# Changing a nanobody against an MmcQ/YjbR family protein

The target, a bacterial MmcQ/YjbR family DNA-binding protein: MTRNDKRDRVTAICEALPGAQHTDQGDHAIYRARGKVFAYFLDNHHGDGILSVCVKSQLGENLDRARLEPERFYLPAYIGPRGWFGMRLDRGRVRWREVAELVEQSYRLTAPKSLIEKLDGARRAPQVISRRPLRSP

The starting nanobody: EVQLVESGGGVVQPGGSLRLSCVASRISLALSVMAWYRQTPGNQRDWLATIKTDDSTKYADSVKGRFTVSRDNAKNTVYLQMNSLRPEDTALYYCRDKVFDYWGQGTLVTVSS

Structure prediction before any mutation:
């Protein structure tokens, strides 16, 4: 995957959440829910050479992740002291289900209750499970 | 397992219309960002349209004004309405869940006189 493909995938993950929008800032993207930032896509932030998705955690959890798995997680400049950590997207195979889980955890820490209720409601809503045979070419 | 199944392809004359459907199972399309792609032999899949959970949409320039993506969350289905079809629209059409990178098997559209 290219860096543009990774940015696009992070954007899709973030914007699948209720009320999520993004703005681009150079090679970075900022993801907000009703004005509150819950994720960043960072490309060489402050010259660090890192491609990452950054999310908020409970304070202390971010330090533990960066200490225990420094190949995968780090503390970004300026926002690390405020409970944020970066998951590297530039090292080996990206664990995209983990990216989605971490983004949602950050969203749940930051979004208004009304949006969290919308997410929970959508997950419990009845849906039609379609059974169609797979078609070979 | 998650499945995306496209349908509605066929043979149509230039200037004609088709509506493609993509029915999902074991995932909720209400929680996903869905897209349509197409592929001709020997080429990469080309992005055509994206629909987000709030029903906002984006289109490739080549299909803007002719194609419309929509969804029906009660039926767990995404549609691609294709109008003013041209011979260069002949391709295998795929739907995709962009969040978890699931792809359908595709449905063939042939535009010929």
């Amino acid at each position: 995957m290219t860096r543009n493909d990774k940015r696009d995938r992070v954007t899709a993950i973030c914007e699948a959440l209720p009320g999520a929008q993004h703005t681009d800032q150079g090679d970075h993207a900022i993801y907000r829910a009703r004005g509150k930032v819950f994720a960043y896509f960072l490309d060489n932030h402050h010259g660090d050479g890192i491609l990452s998705v950054c999310v908020k955690s409970q304070l202390g959890e971010n330090l533990d992740r960066a200490r225990l798995e420094p190949e995968r997680f780090y503390l970004p400049a300026y926002i690390g002291p405020r409970g944020w950590f970066g998951m590297r997207l530039d090292r080996g195979r990206v664990r995209w289900r983990e990216v989605a889980e971490l983004v949602e955890q950050s969203y749940r820490l930051t979004a208004p209750k009304s949006l969290i209720e919308k997410l929970d409601g959508a997950r419990r809503a009845p849906q039609v499970i379609s059974r169609r045979p797979l078609r070979s070419p | 397992e998650v499945q995306l199944v496209e349908s509605g392809g066929g043979v149509v004359q230039p200037g004609g219309s088709l509506r493609l459907s993509c029915v999902a199972s074991r995932i909720s399309l209400a929680l996903s960002v869905m897209a349509w792609y197409r592929q001709t032999p020997g080429n990469q899949r080309d992005w055509l349209a994206t629909i987000k959970t709030d029903d906002s949409t984006k289109y490739a320039d080549s299909v803007k004004g002719r194609f419309t993506v929509s969804r029906d969350n009660a039926k767990n289905t995404v549609y691609l309405q294709m109008n003013s079809l041209r011979p260069e629209d002949t391709a295998l059409y795929y739907c995709r869940d962009k969040v978890f990178d699931y792809w359908g098997q595709g449905t063939l559209v042939t535009v010929s006189s």

Residues are numbered sequentially along each chain, not by an antibody scheme. All structures and outcomes here are computed predictions, not laboratory measurements.

The site centres on the target helix bearing D8, R9, A12, I13, E15 and A16. Binder V33 rests on the two alanines, while binder V99 lies against A12 and I13 and makes a backbone hydrogen bond to R9. Binder K98 and K52 form salt bridges with D8 and E15, respectively.

Beyond this helix, binder L31 meets target A122 and R123, and binder F100 meets target R97 and A100. Binder S28 and Y102 hydrogen-bond to target Q127 and R97, respectively.

Each mutant is made from the working design, the best nanobody so far, and compared with it.

## 1. T53N and K98E

What follows from T53N in CDR2 and K98E in CDR3?

The pair is predicted to destabilize the complex and is dropped. The mutant has no reliable pose, so only the old contacts offer clues. Glutamate would plausibly repel target D8, which lysine attracts, though disturbing binder T53 against target A16 may also matter.

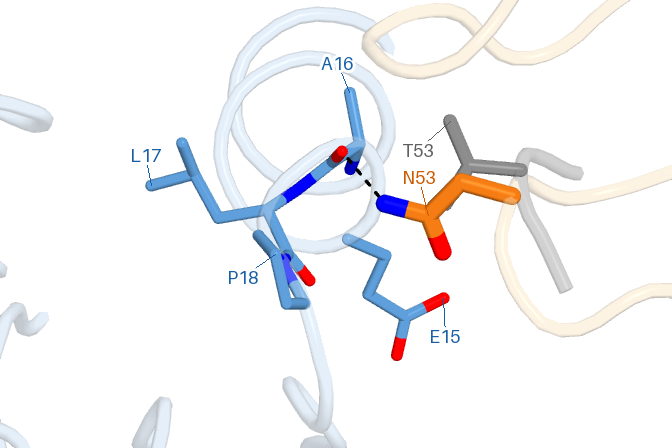
T53N beside target E15, A16, L17 and P18, with the old side chain gray, the new one orange and target residues blue. These views use one predicted model apiece and draw its polar contacts as dashes; some don't hold up in repeat predictions, and the text doesn't count them.

## 2. A30R, T53V and K98Y

How does the complex respond to A30R in CDR1, with T53V and K98Y?

Strong destabilization is predicted, and the starting design stays. Binder A30 has no consistent contact to lose, but tyrosine cannot replace the salt bridge to target D8, and valine removes a hydroxyl beside target A16. With no dependable structure, the cause remains open.

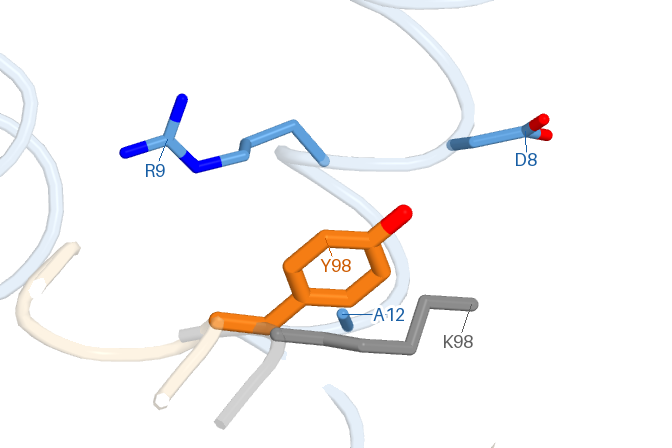
K98Y with target D8, R9 and A12.

## 3. I27T, V33W and F100M

What do I27T and V33W in CDR1 do alongside F100M in CDR3?

Predicted stability is about the same, so they are not kept. Binder position 27 loses a faint touch on target Q127. Tryptophan covers target T11 and E15 as well as A12 and A16, and methionine makes a backbone hydrogen bond to target R97.

The nanobody shifts, losing both lysine salt bridges. Binder D101 gains a salt bridge to target R9 and a backbone hydrogen bond to target R97, but binder R96 approaches the like-charged R9. Gains and losses seem to cancel.

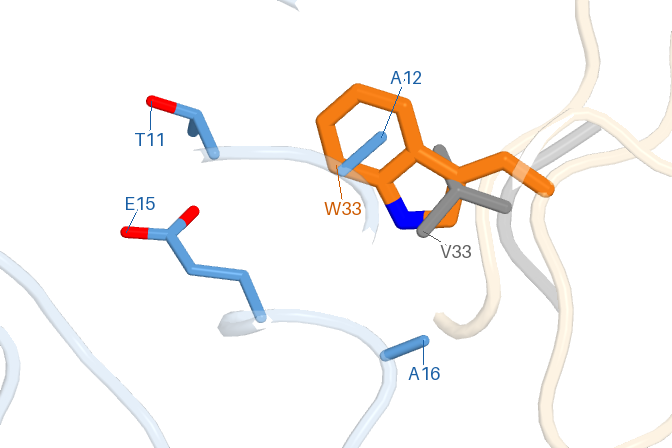
V33W with target T11, A12, E15 and A16.

## 4. L31F and S32R

What happens when L31F and S32R enlarge neighbouring CDR1 residues?

They are predicted to destabilize the complex greatly and are discarded. In the working design, leucine sits against target A122 and R123, and serine grazes target A16. Larger residues may not fit, although their placement is uncertain.

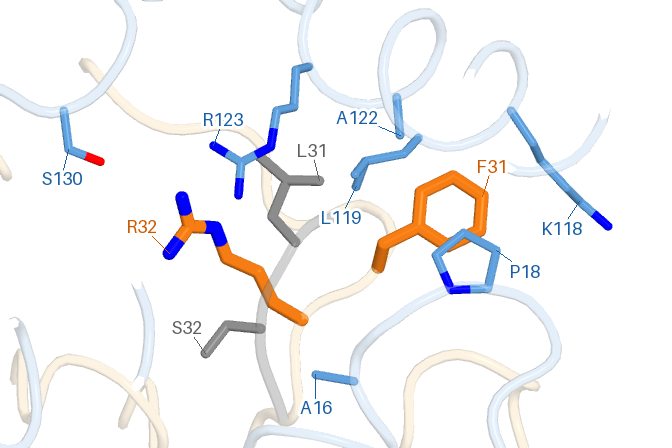
L31F and S32R among target residues including A16, P18, L119, A122 and R123.

## 5. V33T and Y102F

V33T adds a hydroxyl in CDR1 and Y102F removes one in CDR3; with what effect?

The prediction is a much less stable complex, so neither stays. No trustworthy pose emerges. Threonine brings polarity to a nonpolar contact with target A12 and A16, while phenylalanine lacks the hydroxyl for bonding to target R97. Either could be costly.

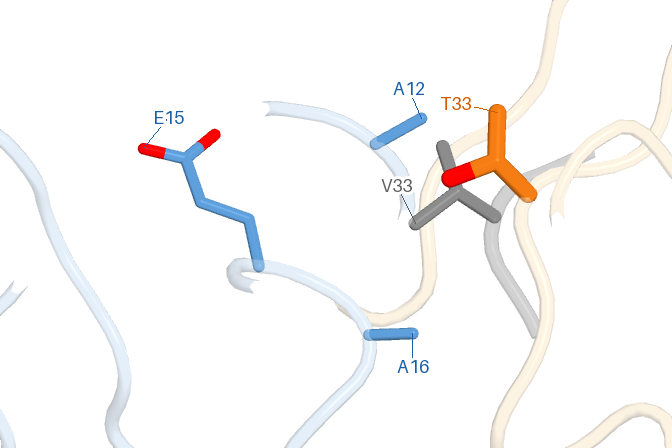
V33T with target A12, E15 and A16.

## 6. R26Y and T53S

How does R26Y in CDR1 fare with T53S?

The pair is predicted to stabilize the complex greatly, and this mutant becomes the working design. Tyrosine lies against target I129, which arginine only brushes. Serine keeps the contact with target A16 and adds hydrogen bonds to the backbone of target E15 and A16. Binder L31 also reaches target P18.

Shedding threonine's methyl may let the hydroxyl approach the end of the helix, where backbone carbonyls are often free. The two changes arrive together, however, so neither earns sole credit.

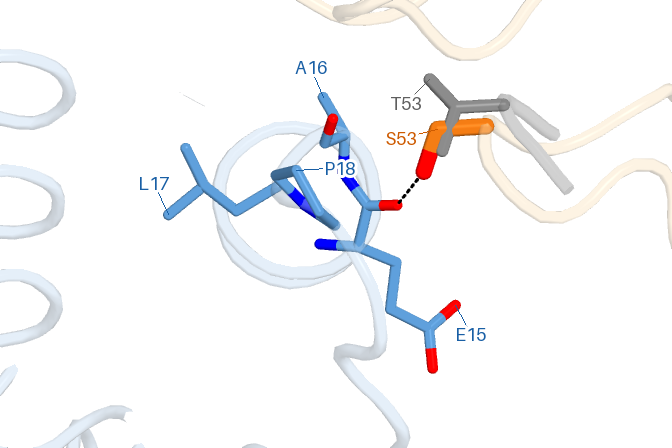
T53S with target E15, A16, L17 and P18.

## 7. S28Q, L31I and V33R

What comes of combining S28Q, L31I and V33R within CDR1?

A large predicted destabilization rules this mutant out, and its pose is unresolved. Binder S28 now only skims the target, but L31 nestles among target P18, L119, A122 and R123, where isoleucine's different branching may fit poorly. Arginine would also place a charge over target A12 and A16.

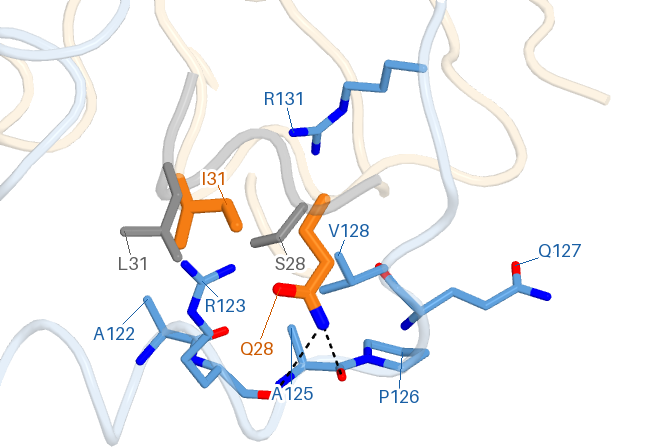
L31I and S28Q among target residues including A122, R123, Q127 and V128.

## 8. S53R and F100Y

Where do S53R and F100Y leave the complex?

It is predicted to be far less stable, and the working design stands. Arginine probably cannot reproduce serine's close bonds to the target backbone, while tyrosine adds a hydroxyl near target R97 and A100. No reliable structure is available to check either effect.

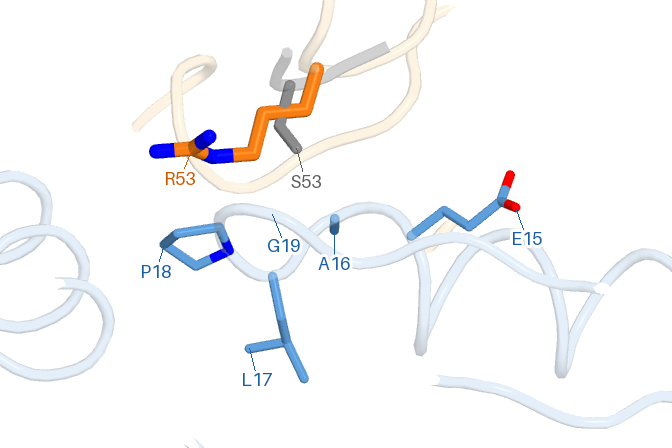
S53R with target E15 through G19.

## 9. S28T, D55G and F100Q

What results from S28T, D55G and F100Q, one change in each CDR?

They are predicted to stabilize the complex, and all are carried forward. The contacts do not explain why. Binder position 28 remains marginal, and 55 has no lasting contact before or after. Glutamine trades phenylalanine's packing on target R97 and A100 for a light touch on target R9, and binder Y102 loses its hydrogen bond to R97. Those contacts appear dispensable here.

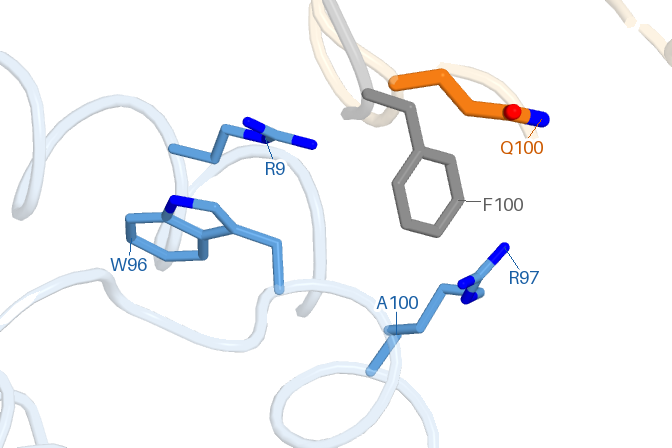
F100Q with target R9, W96, R97 and A100.

## 10. K98Y and Q100F

What if K98Y accompanies Q100F in CDR3?

Severe destabilization is predicted, with no settled pose, and both are rejected. Earlier working designs tolerate phenylalanine at 100, so losing the salt bridge to target D8 is the likelier cause.

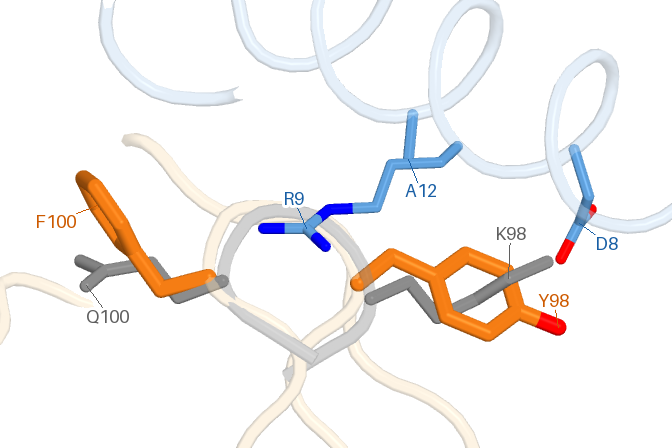
K98Y and Q100F, laid onto the earlier design's pose, with target D8, R9 and A12.

## 11. L31Y, V33M and S53Q

How does the interface respond to the larger side chains of L31Y, V33M and S53Q?

They are predicted to destabilize it sharply and are set aside. The mutant cannot be placed reliably. Tyrosine may crowd the patch around target A122, and glutamine may overshoot serine's backbone partners. Size alone at binder position 33 is a weaker explanation, since mutant 3 accommodates tryptophan.

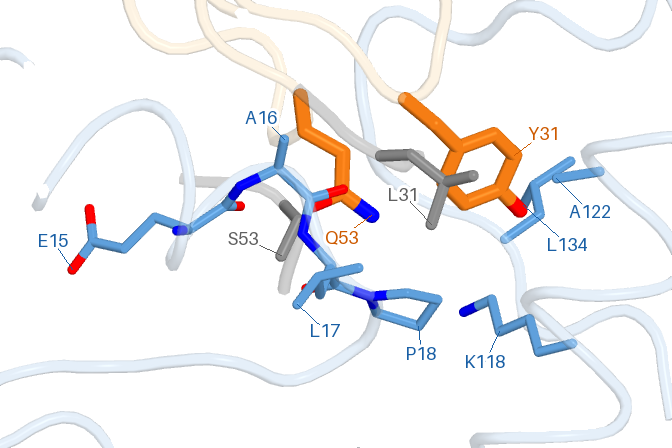
L31Y and S53Q among target residues including E15, A16, P18 and A122.

## 12. L31V, S53V and D101N

What about L31V and S53V, together with D101N in CDR3?

This mutant is predicted to form a much less stable complex and is not adopted. Its geometry is uncertain, but each change removes something: reach toward target P18 and L119, the hydroxyl that bonds to the target backbone, and a negative charge against target R9.

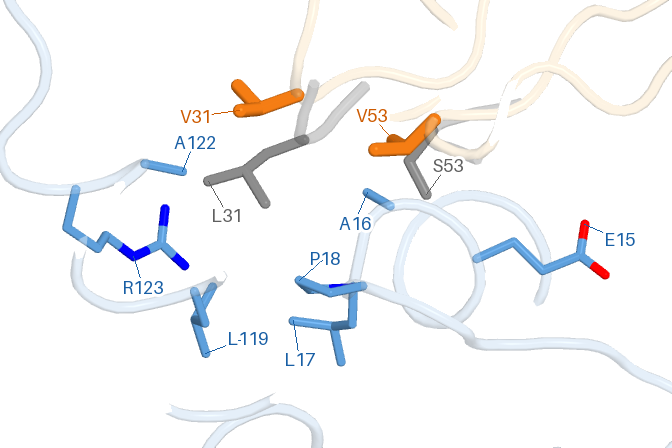
L31V and S53V among target residues including E15, A16, P18, L119 and R123.

## 13. Y26H and K52N

Which way do Y26H in CDR1 and K52N in CDR2 move the complex?

They are predicted to destabilize it, so the working design holds. Histidine brushes target Q127, as tyrosine does by this stage. Asparagine, short and neutral, hardly reaches target E15, and the lost salt bridge probably accounts for the decline.

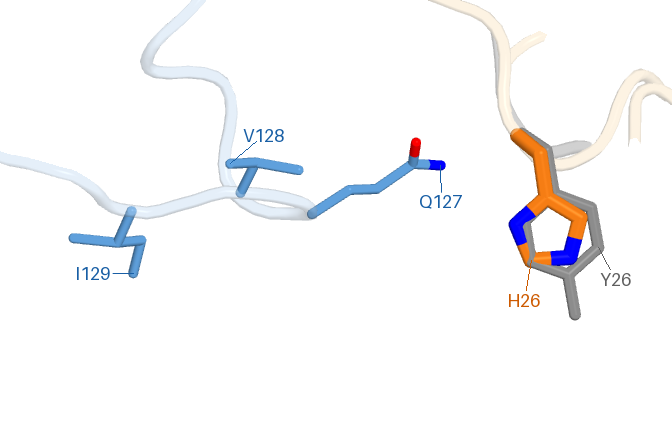
Y26H with target Q127, V128 and I129.

## 14. S53P and D101E

What is the effect of S53P with D101E?

Destabilization is predicted, and neither is retained. Glutamate rests on target R9 as aspartate does. Proline still meets target A16 but cannot donate hydrogen bonds, and those to the backbone of target E15 and A16 disappear. Packing alone seems insufficient here.

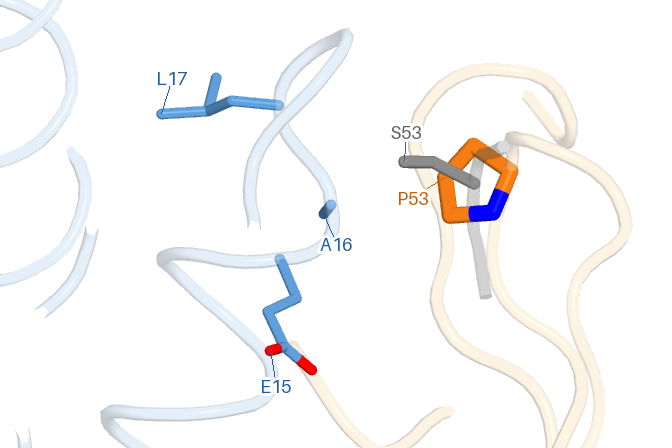
S53P with target E15, A16 and L17.

## 15. V33A and S53K

V33A shortens one side chain and S53K lengthens another; what follows?

The pair is predicted to destabilize the complex heavily and is dropped. There is no credible pose, but alanine may leave a gap over target A12 and A16, and lysine seems too long to take serine's place.

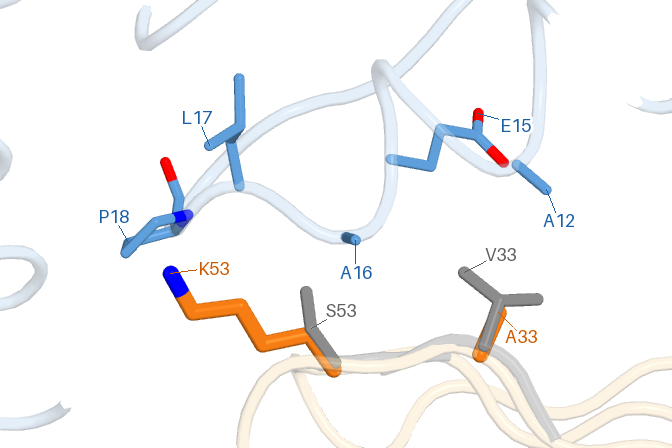
S53K and V33A, laid onto the earlier design's pose, with target A12, E15, A16, L17 and P18.

## 16. Y26R and S53T

What happens when Y26R and S53T restore two starting residues?

A large destabilization is predicted, and the working design remains. Arginine only grazes target Q127 and I129. Threonine touches target A16 without serine's hydrogen bonds, and binder L31 loses target P18 and L119. Since binder position 26 is marginal either way, serine looks the more important residue, though no mutant isolates it.

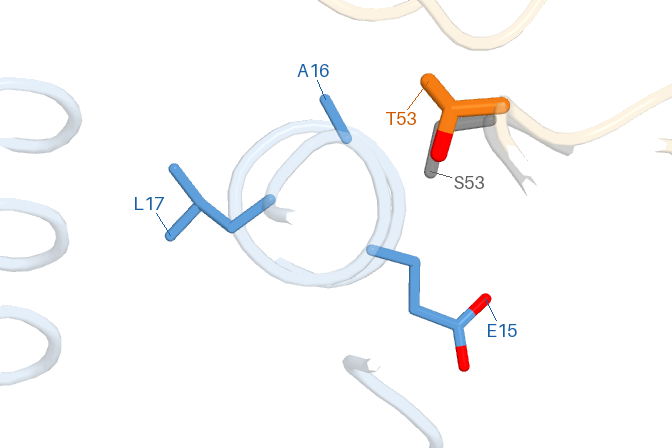
S53T with target E15, A16 and L17.

## What the target wants

The best design overall is mutant 9: EVQLVESGGGVVQPGGSLRLSCVASYITLALSVMAWYRQTPGNQRDWLATIKSDGSTKYADSVKGRFTVSRDNAKNTVYLQMNSLRPEDTALYYCRDKVQDYWGQGTLVTVSS

It carries R26Y, S28T, T53S, D55G and F100Q. Its complex is predicted to be far more stable than the starting one, with a confidently modelled interface that includes framework N76 against target V128.

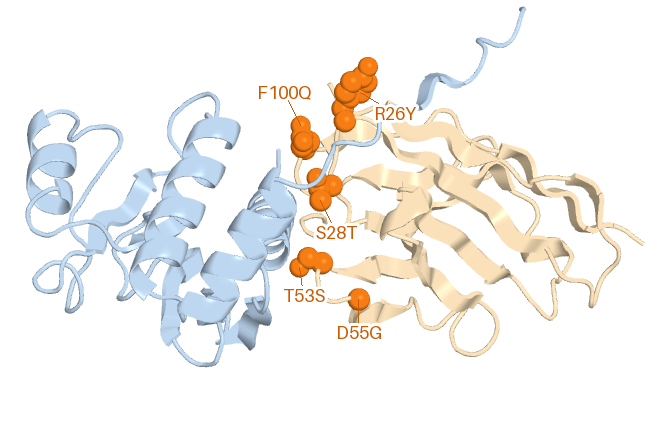
The final complex, with the target pale blue, the binder pale orange and side chains that differ from the start as orange spheres.

The predictions favor a binder that covers the helix's nonpolar face and pairs with the charges on either side. Binder V33 and V99 cover target A12, I13 and A16, binder K98 and K52 meet target D8 and E15, and binder D101 lies against target R9. They also favor a small hydrogen-bond donor, serine, at binder position 53, and leucine at 31 against target P18, L119, A122 and R123. An aromatic residue at binder position 100 appears unnecessary.

Because changes always come in groups, the cautions are inferences: avoid removing either lysine's charge, reshaping L31, putting a polar or very small residue at 33, or replacing S53 with anything branched, longer or unable to donate a hydrogen bond.